# Editing an antibody against a rotifer 14-3-3 protein

The target is a 14-3-3 domain-containing protein from Adineta steineri, possibly just one domain of it. The binder is an antibody Fv, numbered sequentially along each chain. All structures and binding effects here come from computation, not measurement.

Target: MWMIVLAEESELAYKNGFEMAKNHMIATNPIRLRLALNLSIFYYEILDEIDVACRLAKEAFDDGLDGLAILDENAYKGRK

Starting design: VH: EVQLVESGGGLVQPGGSLRLSCAASGFLFKYNDMSWVRQAPGKGLEWVSVIHSDGSTYYADSVKGRFTISRHNSKNTLYLQMNSLRAEDTAVYYCARFRKKRHVWGQGTTVTVSS VL: DIVMTQSPSFLSASVGDRVTITCRASQGVRKNYVAWYQQKPGKAPKLLIYAASNLASGVPSRFSGSGSGTEFTLTISSLQPEDFATYYCQQTSDSSRYTFGQGTKLEIK

Here is the predicted structure of the unmutated complex.
């Protein structure tokens, strides 16, 4: 029997990595999005925390969409 | 290491108010449901309230309308505002995180409601 | 609300005895999300069993859980002196209510 405590210790590493990415990368950065996806899968598959996984994935996706809207607006203005 | 540390308990008169706090560490607080559980002297465990990660709240009938659970995600802190306190609210109050595969409890903080 | 009803409320037993405590839910508990706790006076509850049958970290193997649907049991195969405590079941299937059983006080005979 694998210990759920060891699995939750992996969460701390994911937390630290994801917080670092959020502090140093914009929401559209592929590495940041991949870390969010990996953390979401960890909650879903390992911890059986489906609601946490879904909320985290939705937040990362929504932040990325907001970032794309900003980039698209800046690109539009730059063409002009 | 996951830790939950309660504070804010004390002696208060019937009809009074008190706010409990729970400092959380070692996990992504904002994505987790958080609960309050109480235990009156010599009595069993009573679930009091939960706040979900999406902000929705639920209460035991015995406290509904008088207690308000809340959270401050950037401070990793859970709160319980207790108003219109009664003698039967006297208990040790625990902060808890109930995941499907693991449950974590704080040490408890004592609330005494007495004249 | 899922009401959790424990039986017995009080149990007297001797060291070495096999002890069984039952928890009955008023409704089926999805995915058998029932936990068992041990509590000693002045201490927070200690998790023994999660999801009906999984032994929590650091808990001696004499503790076991079983059951599904509406009926769940905690078994201590050979009672030790440190096992005299109060035991609680809890359901976490309904995430809007994490209700507990009323408790079972296990005392030395």
């Amino acid at each position: 029997m694998w210990m759920i405590v060891l699995a939750e210790e992996s969460e701390l590493a994911y937390k630290n990595g994801f917080e670092m990415a959020k502090n140093h990368m914009i929401a559209t950065n592929p590495i940041r999005l991949r870390l969010a996806l990996n953390l979401s899968i960890f909650y879903y598959e390992i911890l059986d925390e489906i609601d946490v996984a879904c909320r985290l994935a939705k937040e990362a996706f929504d932040d990325g969409l907001d970032g794309l809207a900003i980039l698209d607006e800046n690109a539009y203005k730059g063409r002009k | 290491e996951v830790q939950l540390v309660e504070s804010g308990g004390g002696l208060v008169q019937p009809g009074g108010s008190l706010r409990l706090s729970c400092a959380a560490s070692g996990f992504l607080f904002k994505y987790n449901d958080m609960s309050w559980v109480r235990q009156a002297p010599g009595k069993g465990l009573e679930w009091v309230s939960v706040i979900h990660s999406d902000g929705s709240t639920y209460y035991a009938d015995s406290v509904k309308g008088r207690f308000t659970i809340s959270r401050h995600n950037s401070k990793n802190t859970l709160y319980l505002q207790m108003n219109s306190l009664r003698a039967e609210d006297t208990a040790v109050y625990y902060c808890a995180r109930f995941r499907k595969k693991r449950h974590v409890w704080g040490q408890g903080t004592t609330v005494t409601v007495s004249s | 609300d899922i009401v959790m009803t424990q039986s017995p409320s009080f149990l007297s037993a001797s060291v070495g005895d096999r002890v069984t405590i039952t928890c009955r839910a008023s409704q089926g508990v999805r995915k058998n999300y029932v936990a068992w706790y041990q509590q000693k006076p002045g201490k927070a509850p200690k998790l023994l069993i999660y999801a009906a049958s999984n032994l929590a970290s650091g808990v001696p193997s004499r503790f076991s859980g079983s059951g599904s649907g509406t009926e769940f049991t905690l078994t201590i195969s050979s009672l030790q002196p440190e096992d005299f405590a109060t035991y609680y079941c809890q359901q976490t299937s309904d995430s809007s209510r994490y209700t507990f059983g009323q408790g079972t006080k296990l005392e030395i005979k």

The starting design meets a mostly helical surface, largely through its heavy-chain loops. In CDR-H1, Leu28 rests against target Lys15, Leu39 and Tyr43, while Lys30 and Tyr31 reach target Glu59. CDR-H2 lies against target Arg55, and the basic CDR-H3 faces target Glu8, Glu11 and Glu49. Light-chain Tyr33 hydrogen bonds to target Asp48.

Each trial edits the incumbent, the best design so far, and is compared with it.

## Around the heavy-chain loops

Problem: In trial 1, are heavy-chain Ser53 to Trp, heavy-chain Lys100 to His and light-chain Lys31 to Asn a gain or a loss for binding?

Solution: A predicted loss. Ser53 hydrogen bonds to target Arg55, the Lys100 backbone bonds to target Glu49, and Lys31 grazes target Asp48 and Ile50. The variant cannot be placed reliably, so its new contacts are unknown. Removing lysines near acidic residues may weaken the attraction.

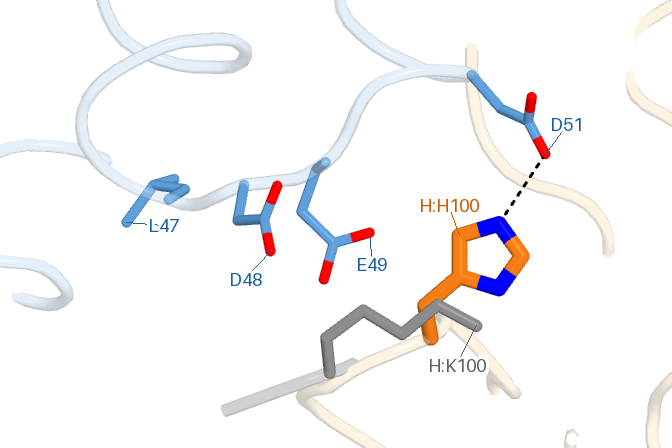
Heavy-chain Lys100 to His near target Leu47, Asp48, Glu49 and Asp51, with the old side chain gray, the new one orange and target residues blue. Each close-up shows one of several predicted models, with close polar atoms joined by dashes; some don't hold up in repeat predictions, and the text doesn't count them.

Problem: Which way does affinity move in trial 2, with heavy-chain Leu28 to Arg and Arg102 to Phe?

Solution: Sharply downward, by prediction, with no dependable pose. Arginine brings a positive charge to where Leu28 touches target Lys15 and Leu39. Phenylalanine cannot replace the salt bridge from Arg102 to target Glu8. Either could be costly.

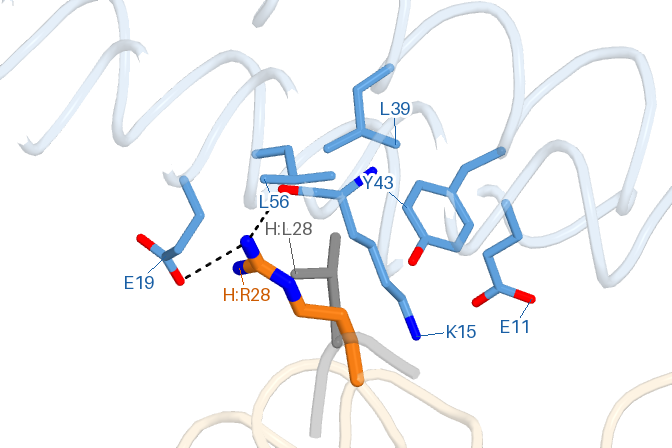
Heavy-chain Leu28 to Arg, near target Lys15, Leu39 and Tyr43.

Problem: Is trial 3, heavy-chain Phe27 to Glu and Arg102 to Val, worth it?

Solution: Probably not; binding is predicted to fall steeply, and the pose is uncertain. Phe27 only brushes target Glu11 and Lys15, whereas Arg102 touches target Ile4 and pairs with Glu8. Losing that charge is a suspect again, though it is never tested alone.

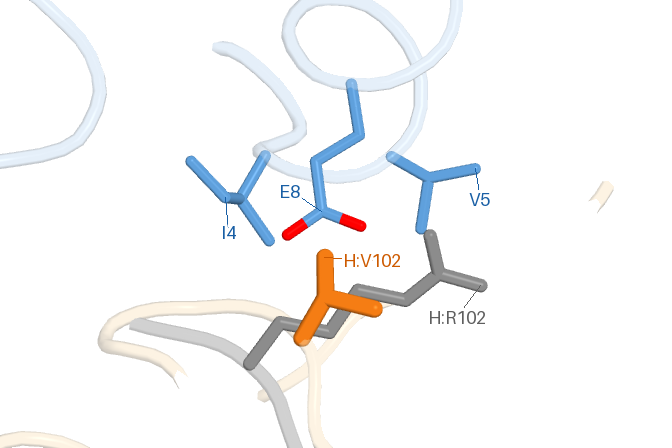
Heavy-chain Arg102 to Val laid onto the earlier design's pose, near target Ile4, Val5 and Glu8.

Problem: How does trial 4 affect affinity, with heavy-chain Leu28 to Tyr, heavy-chain Asp54 to Glu and light-chain Ser57 to Thr?

Solution: Predicted affinity increases greatly, and all three edits enter the incumbent. Tyr28 keeps leucine's contacts with target Lys15 and Leu39, gives up Tyr43, and adds Glu11, Phe18 and Glu19. It hydrogen bonds to Glu19 and makes a backbone hydrogen bond with Glu11. A ring with a polar tip seems well suited to this partly greasy, partly charged patch.

Glu54, one carbon longer than aspartate, turns a simple contact with target Arg55 into a salt bridge. Thr57 trades serine's contact with target Met3 for one with Trp2 and a hydrogen bond to the Met1 backbone. Heavy-chain Lys30 loses its salt bridge to target Glu59. The credit belongs to the edits as a group.

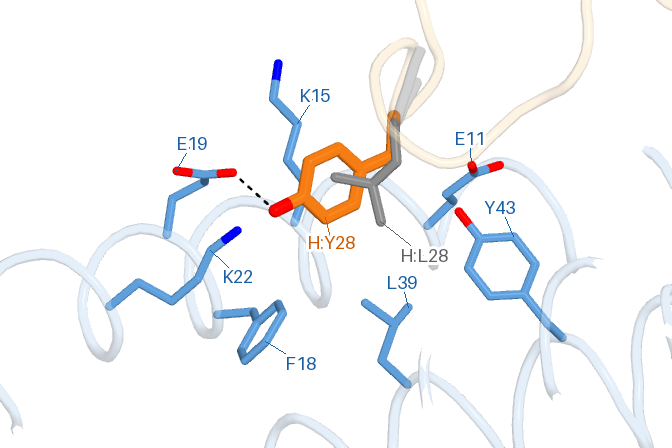
Heavy-chain Leu28 to Tyr, among target Glu11, Lys15, Phe18, Glu19 and Leu39.

## CDR-H1 and its neighbours

Problem: Would you call trial 5, heavy-chain Tyr28 to Leu, Asn32 to Tyr and Arg99 to Tyr, a gain or a loss?

Solution: Seemingly a large loss, with no reliable pose predicted. Leucine cannot make Tyr28's bond to target Glu19, and tyrosine cannot make Arg99's salt bridges to target Glu8 and Glu11. Asn32 has only glancing contact with target Glu11 and Tyr43.

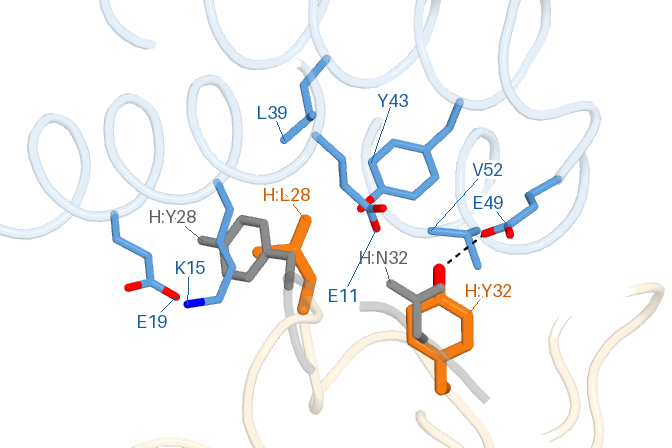
Heavy-chain Tyr28 to Leu and Asn32 to Tyr, near target Glu11, Glu19, Leu39 and Tyr43.

Problem: Where does affinity go in trial 6, with heavy-chain Lys30 to Ser, heavy-chain Arg99 to Lys and light-chain Ala56 to Trp?

Solution: Far downward in the prediction, and the placement is unclear. Lys30 sits near the like charge of target Lys22, and Ala56 has no steady contact. Lysine keeps the charge at 99, but may span target Glu8 and Glu11 less well than arginine's broad tip.

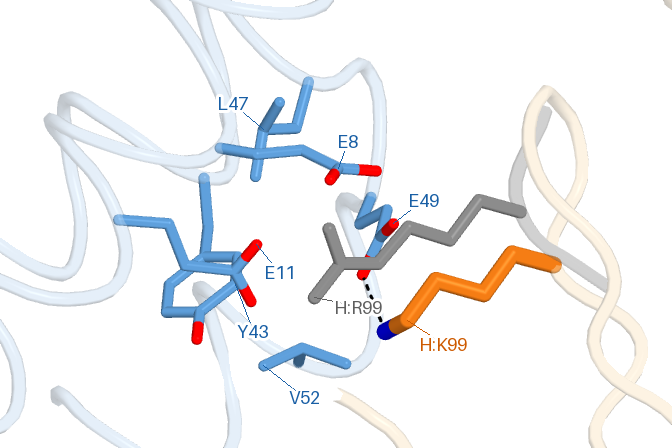
Heavy-chain Arg99 to Lys, near target Glu8, Glu11 and Glu49.

Problem: Are heavy-chain Gly26 to Tyr and Glu54 to Asp worth making in trial 7?

Solution: Probably not; a large drop in binding is expected. Gly26 skims target Leu12, and Glu54 pairs with target Arg55. Neither replacement holds a steady contact. The shorter acid may lack reach, though replacing a flexible glycine could also disturb CDR-H1.

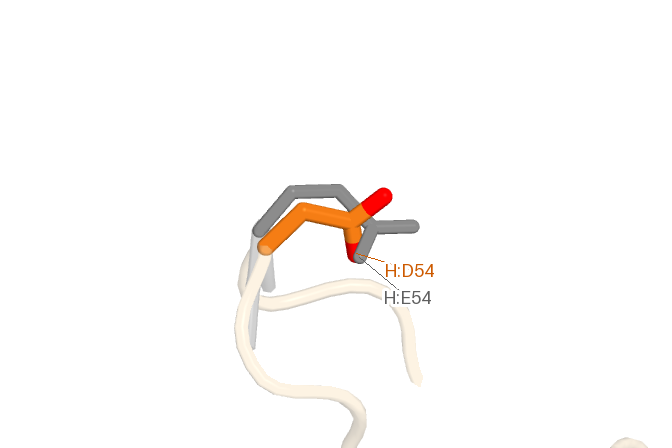
Heavy-chain Glu54 to Asp, with the old binder laid onto the new pose and no target residue close enough to draw.

Problem: What is the effect in trial 8 of heavy-chain Tyr28 to Phe, heavy-chain Lys30 to Pro and light-chain Ser95 to Phe?

Solution: Computed affinity decreases sharply, leaving no trustworthy pose. Phenylalanine keeps the ring at 28 but lacks a hydroxyl for target Glu19. Proline may bend the loop, so the hydroxyl's own value is unresolved. Ser95 has no steady contact to lose.

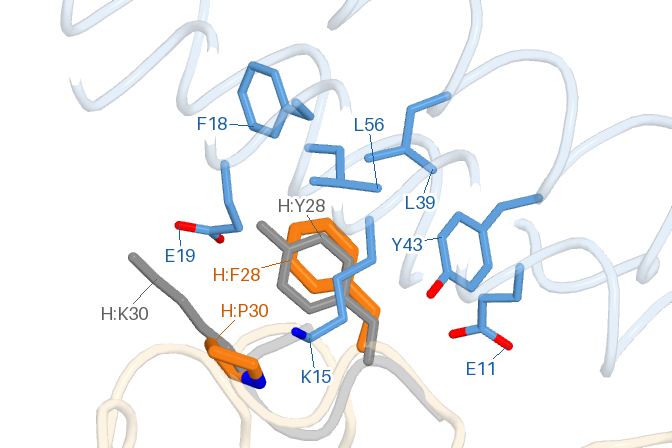
Heavy-chain Tyr28 to Phe and Lys30 to Pro, near target Lys15, Phe18 and Glu19.

Problem: Does trial 9, heavy-chain Tyr28 to Leu and Arg99 to Tyr, bring a gain or a loss?

Solution: A large predicted loss, again without a firm pose. This is trial 5 with Asn32 untouched, so these two edits suffice. Leu28 is tolerated in the starting design, which suggests that losing Arg99's salt bridges contributes.

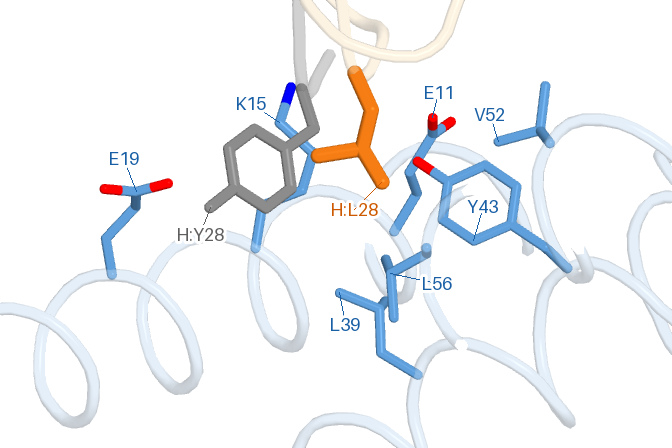
Heavy-chain Tyr28 to Leu, near target Lys15, Glu19, Leu39 and Tyr43.

Problem: Which direction does affinity take in trial 10, with heavy-chain Tyr28 to Asp, Ser53 to Glu and Glu54 to Tyr?

Solution: Steeply downward, as modelled, with the pose unresolved. Aspartate swaps the ring for a negative charge near target Glu11 and Glu19. Tyr54 cannot form a salt bridge with target Arg55, and an acid at 53, where serine now just grazes Arg55, apparently cannot offset these changes.

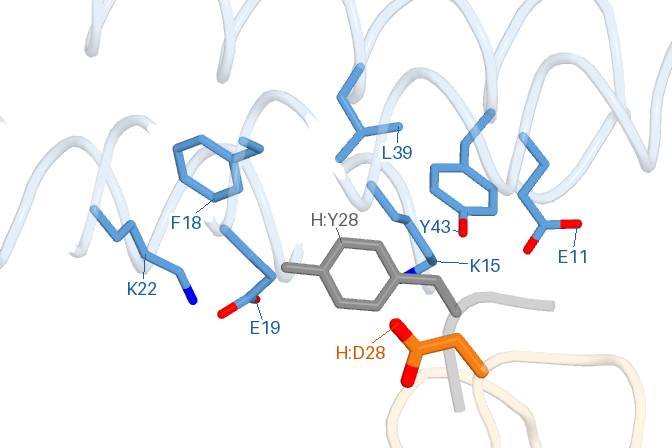
Heavy-chain Tyr28 to Asp, near target Glu11, Phe18 and Glu19.

Problem: Is trial 11, heavy-chain Phe27 to Leu, Tyr28 to Gln and Tyr31 to Pro, worthwhile?

Solution: Probably not; predicted binding falls a long way, and no pose is convincing. Phe27 is marginal to the interface, but Tyr31 lies against target Phe18 and Leu56 and hydrogen bonds to Glu59. Removing both tyrosine rings likely strips away much of this loop's contact surface.

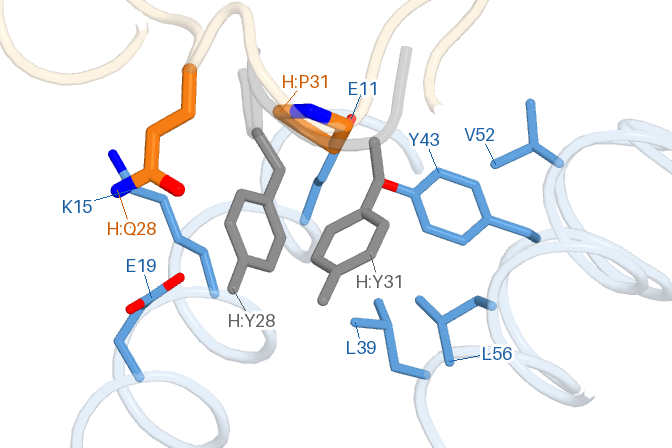
Heavy-chain Tyr28 to Gln and Tyr31 to Pro laid onto the earlier design's pose, near target Glu19, Leu39 and Leu56.

## CDR-H3 and the light-chain edge

Problem: How would you evaluate trial 12, heavy-chain Lys30 to Ser, heavy-chain Arg97 to Lys and light-chain Thr57 to Ser?

Solution: Predicted affinity decreases greatly, and the binder has no clear placement. Arg97 pairs with target Glu8, and Thr57 holds target Met1 and Trp2. Even these conservative swaps may spoil the fit. As in trial 6, removing Lys30's possible repulsion with target Lys22 brings no rescue.

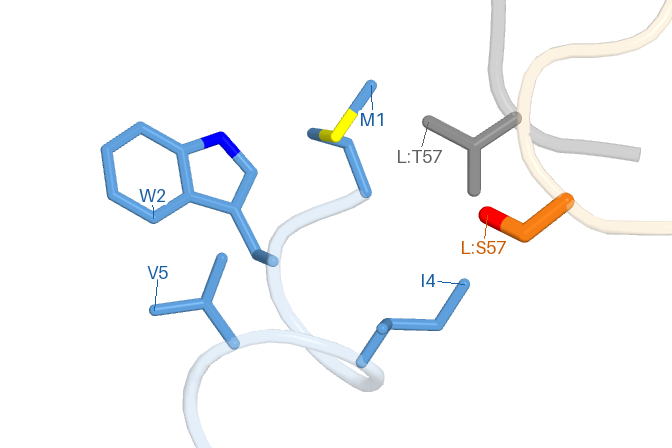
Light-chain Thr57 to Ser, near target Met1 and Trp2.

Problem: In trial 13, do heavy-chain Gly26 to Phe, heavy-chain Lys101 to Arg and light-chain Lys31 to Arg amount to a gain or a loss?

Solution: Seemingly a large loss, with an unreliable predicted pose. Lys101 touches target Ile4, while Gly26 and Lys31 merely skim target Leu12 and Ile50. These modest contacts do not explain the result, although trial 7 also puts a ring at 26.

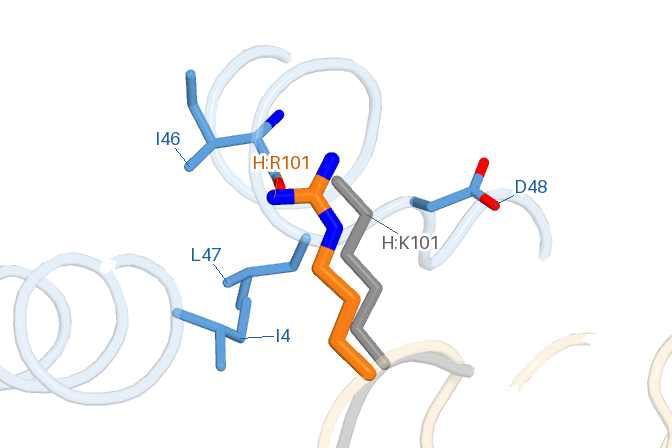
Heavy-chain Lys101 to Arg laid onto the earlier design's pose, near target Ile4, Ile46, Leu47 and Asp48.

## CDR-H1 and the Arg55 to Glu59 stretch of the target

Problem: Which way does affinity shift in trial 14, with heavy-chain Lys30 to Arg and Asn32 to Val?

Solution: Upward, by prediction, and both edits join the incumbent. Arg30 remains near target Lys22 but restores the salt bridge to Glu59, plausibly through its longer reach. Val32 gives up asparagine's faint contacts, and heavy-chain Arg102 loses touch with target Val5. The salt bridge is an appealing explanation, but neither edit is tested alone.

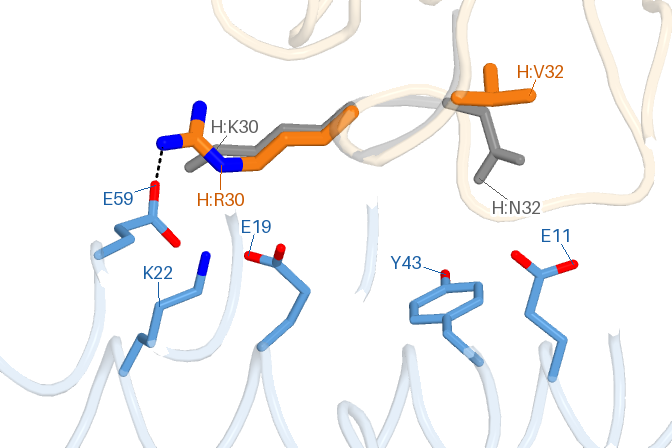
Heavy-chain Lys30 to Arg and Asn32 to Val, near target Lys22, Tyr43 and Glu59.

Problem: Is it worth making heavy-chain Asp33 to Trp and light-chain Tyr33 to His in trial 15?

Solution: Probably not; binding is predicted to drop sharply, with the pose in doubt. Asp33 forms a salt bridge with target Arg55, which bulky, neutral tryptophan cannot do. Histidine may be too short to keep Tyr33's hydrogen bond to target Asp48.

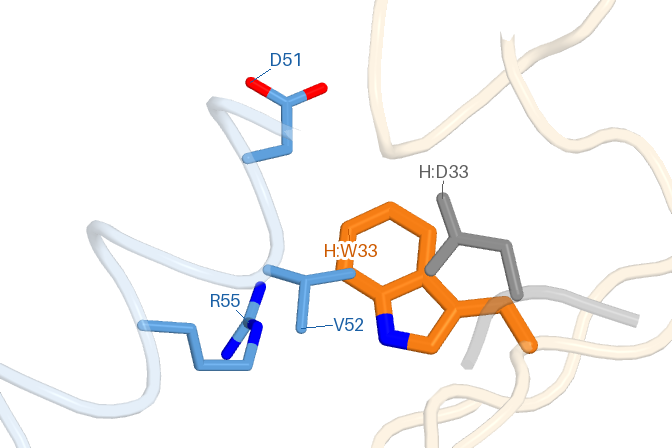
Heavy-chain Asp33 to Trp, near target Asp51, Val52 and Arg55.

Problem: What happens to affinity in trial 16, with heavy-chain Tyr28 to Leu, heavy-chain Tyr31 to Ile and light-chain Tyr33 to Trp?

Solution: Computed affinity decreases greatly, and no pose is dependable. Each edit removes a tyrosine that hydrogen bonds to the target: Tyr28 to Glu19, Tyr31 to Lys22 and Glu59, and Tyr33 to Asp48. Greasier replacements probably suit these charged partners poorly.

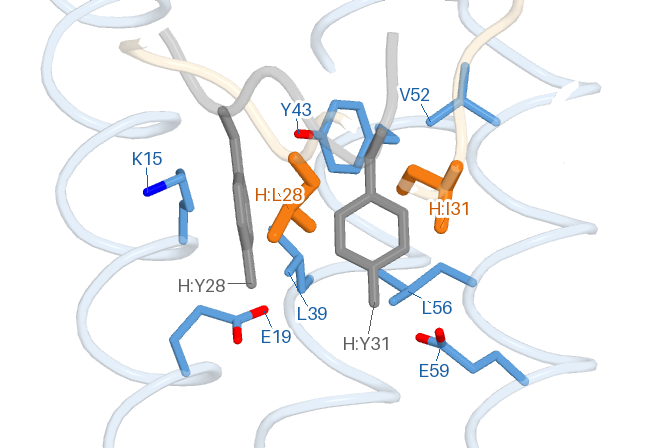
Heavy-chain Tyr28 to Leu and Tyr31 to Ile, near target Glu19, Leu39, Leu56 and Glu59.

## What this target wants

The best design comes from trial 14. It carries heavy-chain Tyr28, Arg30, Val32 and Glu54 with light-chain Thr57, and is predicted to bind far better than the start, through a confidently modelled interface.

Final design: VH: EVQLVESGGGLVQPGGSLRLSCAASGFYFRYVDMSWVRQAPGKGLEWVSVIHSEGSTYYADSVKGRFTISRHNSKNTLYLQMNSLRAEDTAVYYCARFRKKRHVWGQGTTVTVSS VL: DIVMTQSPSFLSASVGDRVTITCRASQGVRKNYVAWYQQKPGKAPKLLIYAASNLATGVPSRFSGSGSGTEFTLTISSLQPEDFATYYCQQTSDSSRYTFGQGTKLEIK

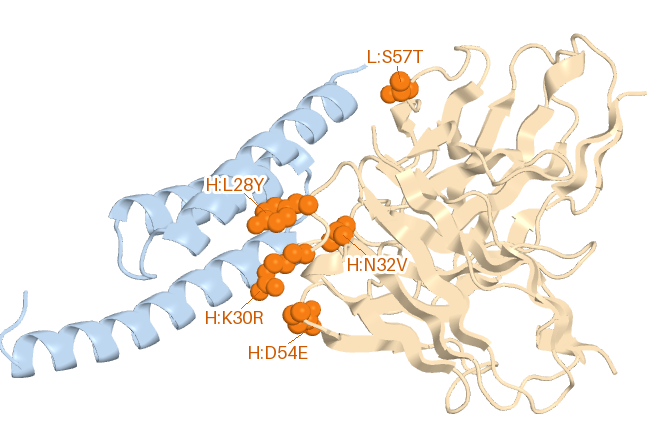
The final complex, with the target pale blue, the binder pale orange and side chains that differ from the start as orange spheres.

The predictions favor tyrosines at heavy-chain 28 and 31, whose rings cover target Phe18, Leu39 and Leu56 while bonding to nearby charges. They favor matched charges around them: heavy-chain Arg30 for target Glu59, Asp33 and Glu54 for target Arg55, and Arg97, Arg99 and Arg102 for the acidic patch of target Glu8 and Glu11. Light-chain Tyr33 and Thr57 add hydrogen bonds at target Asp48 and Met1.

They disfavor designs that remove those tyrosines, neutralize or shorten the salt-bridging side chains, or put proline in CDR-H1 or a ring at heavy-chain 26. Since every trial combines edits, these are patterns across variants, and each residue's own contribution remains an inference.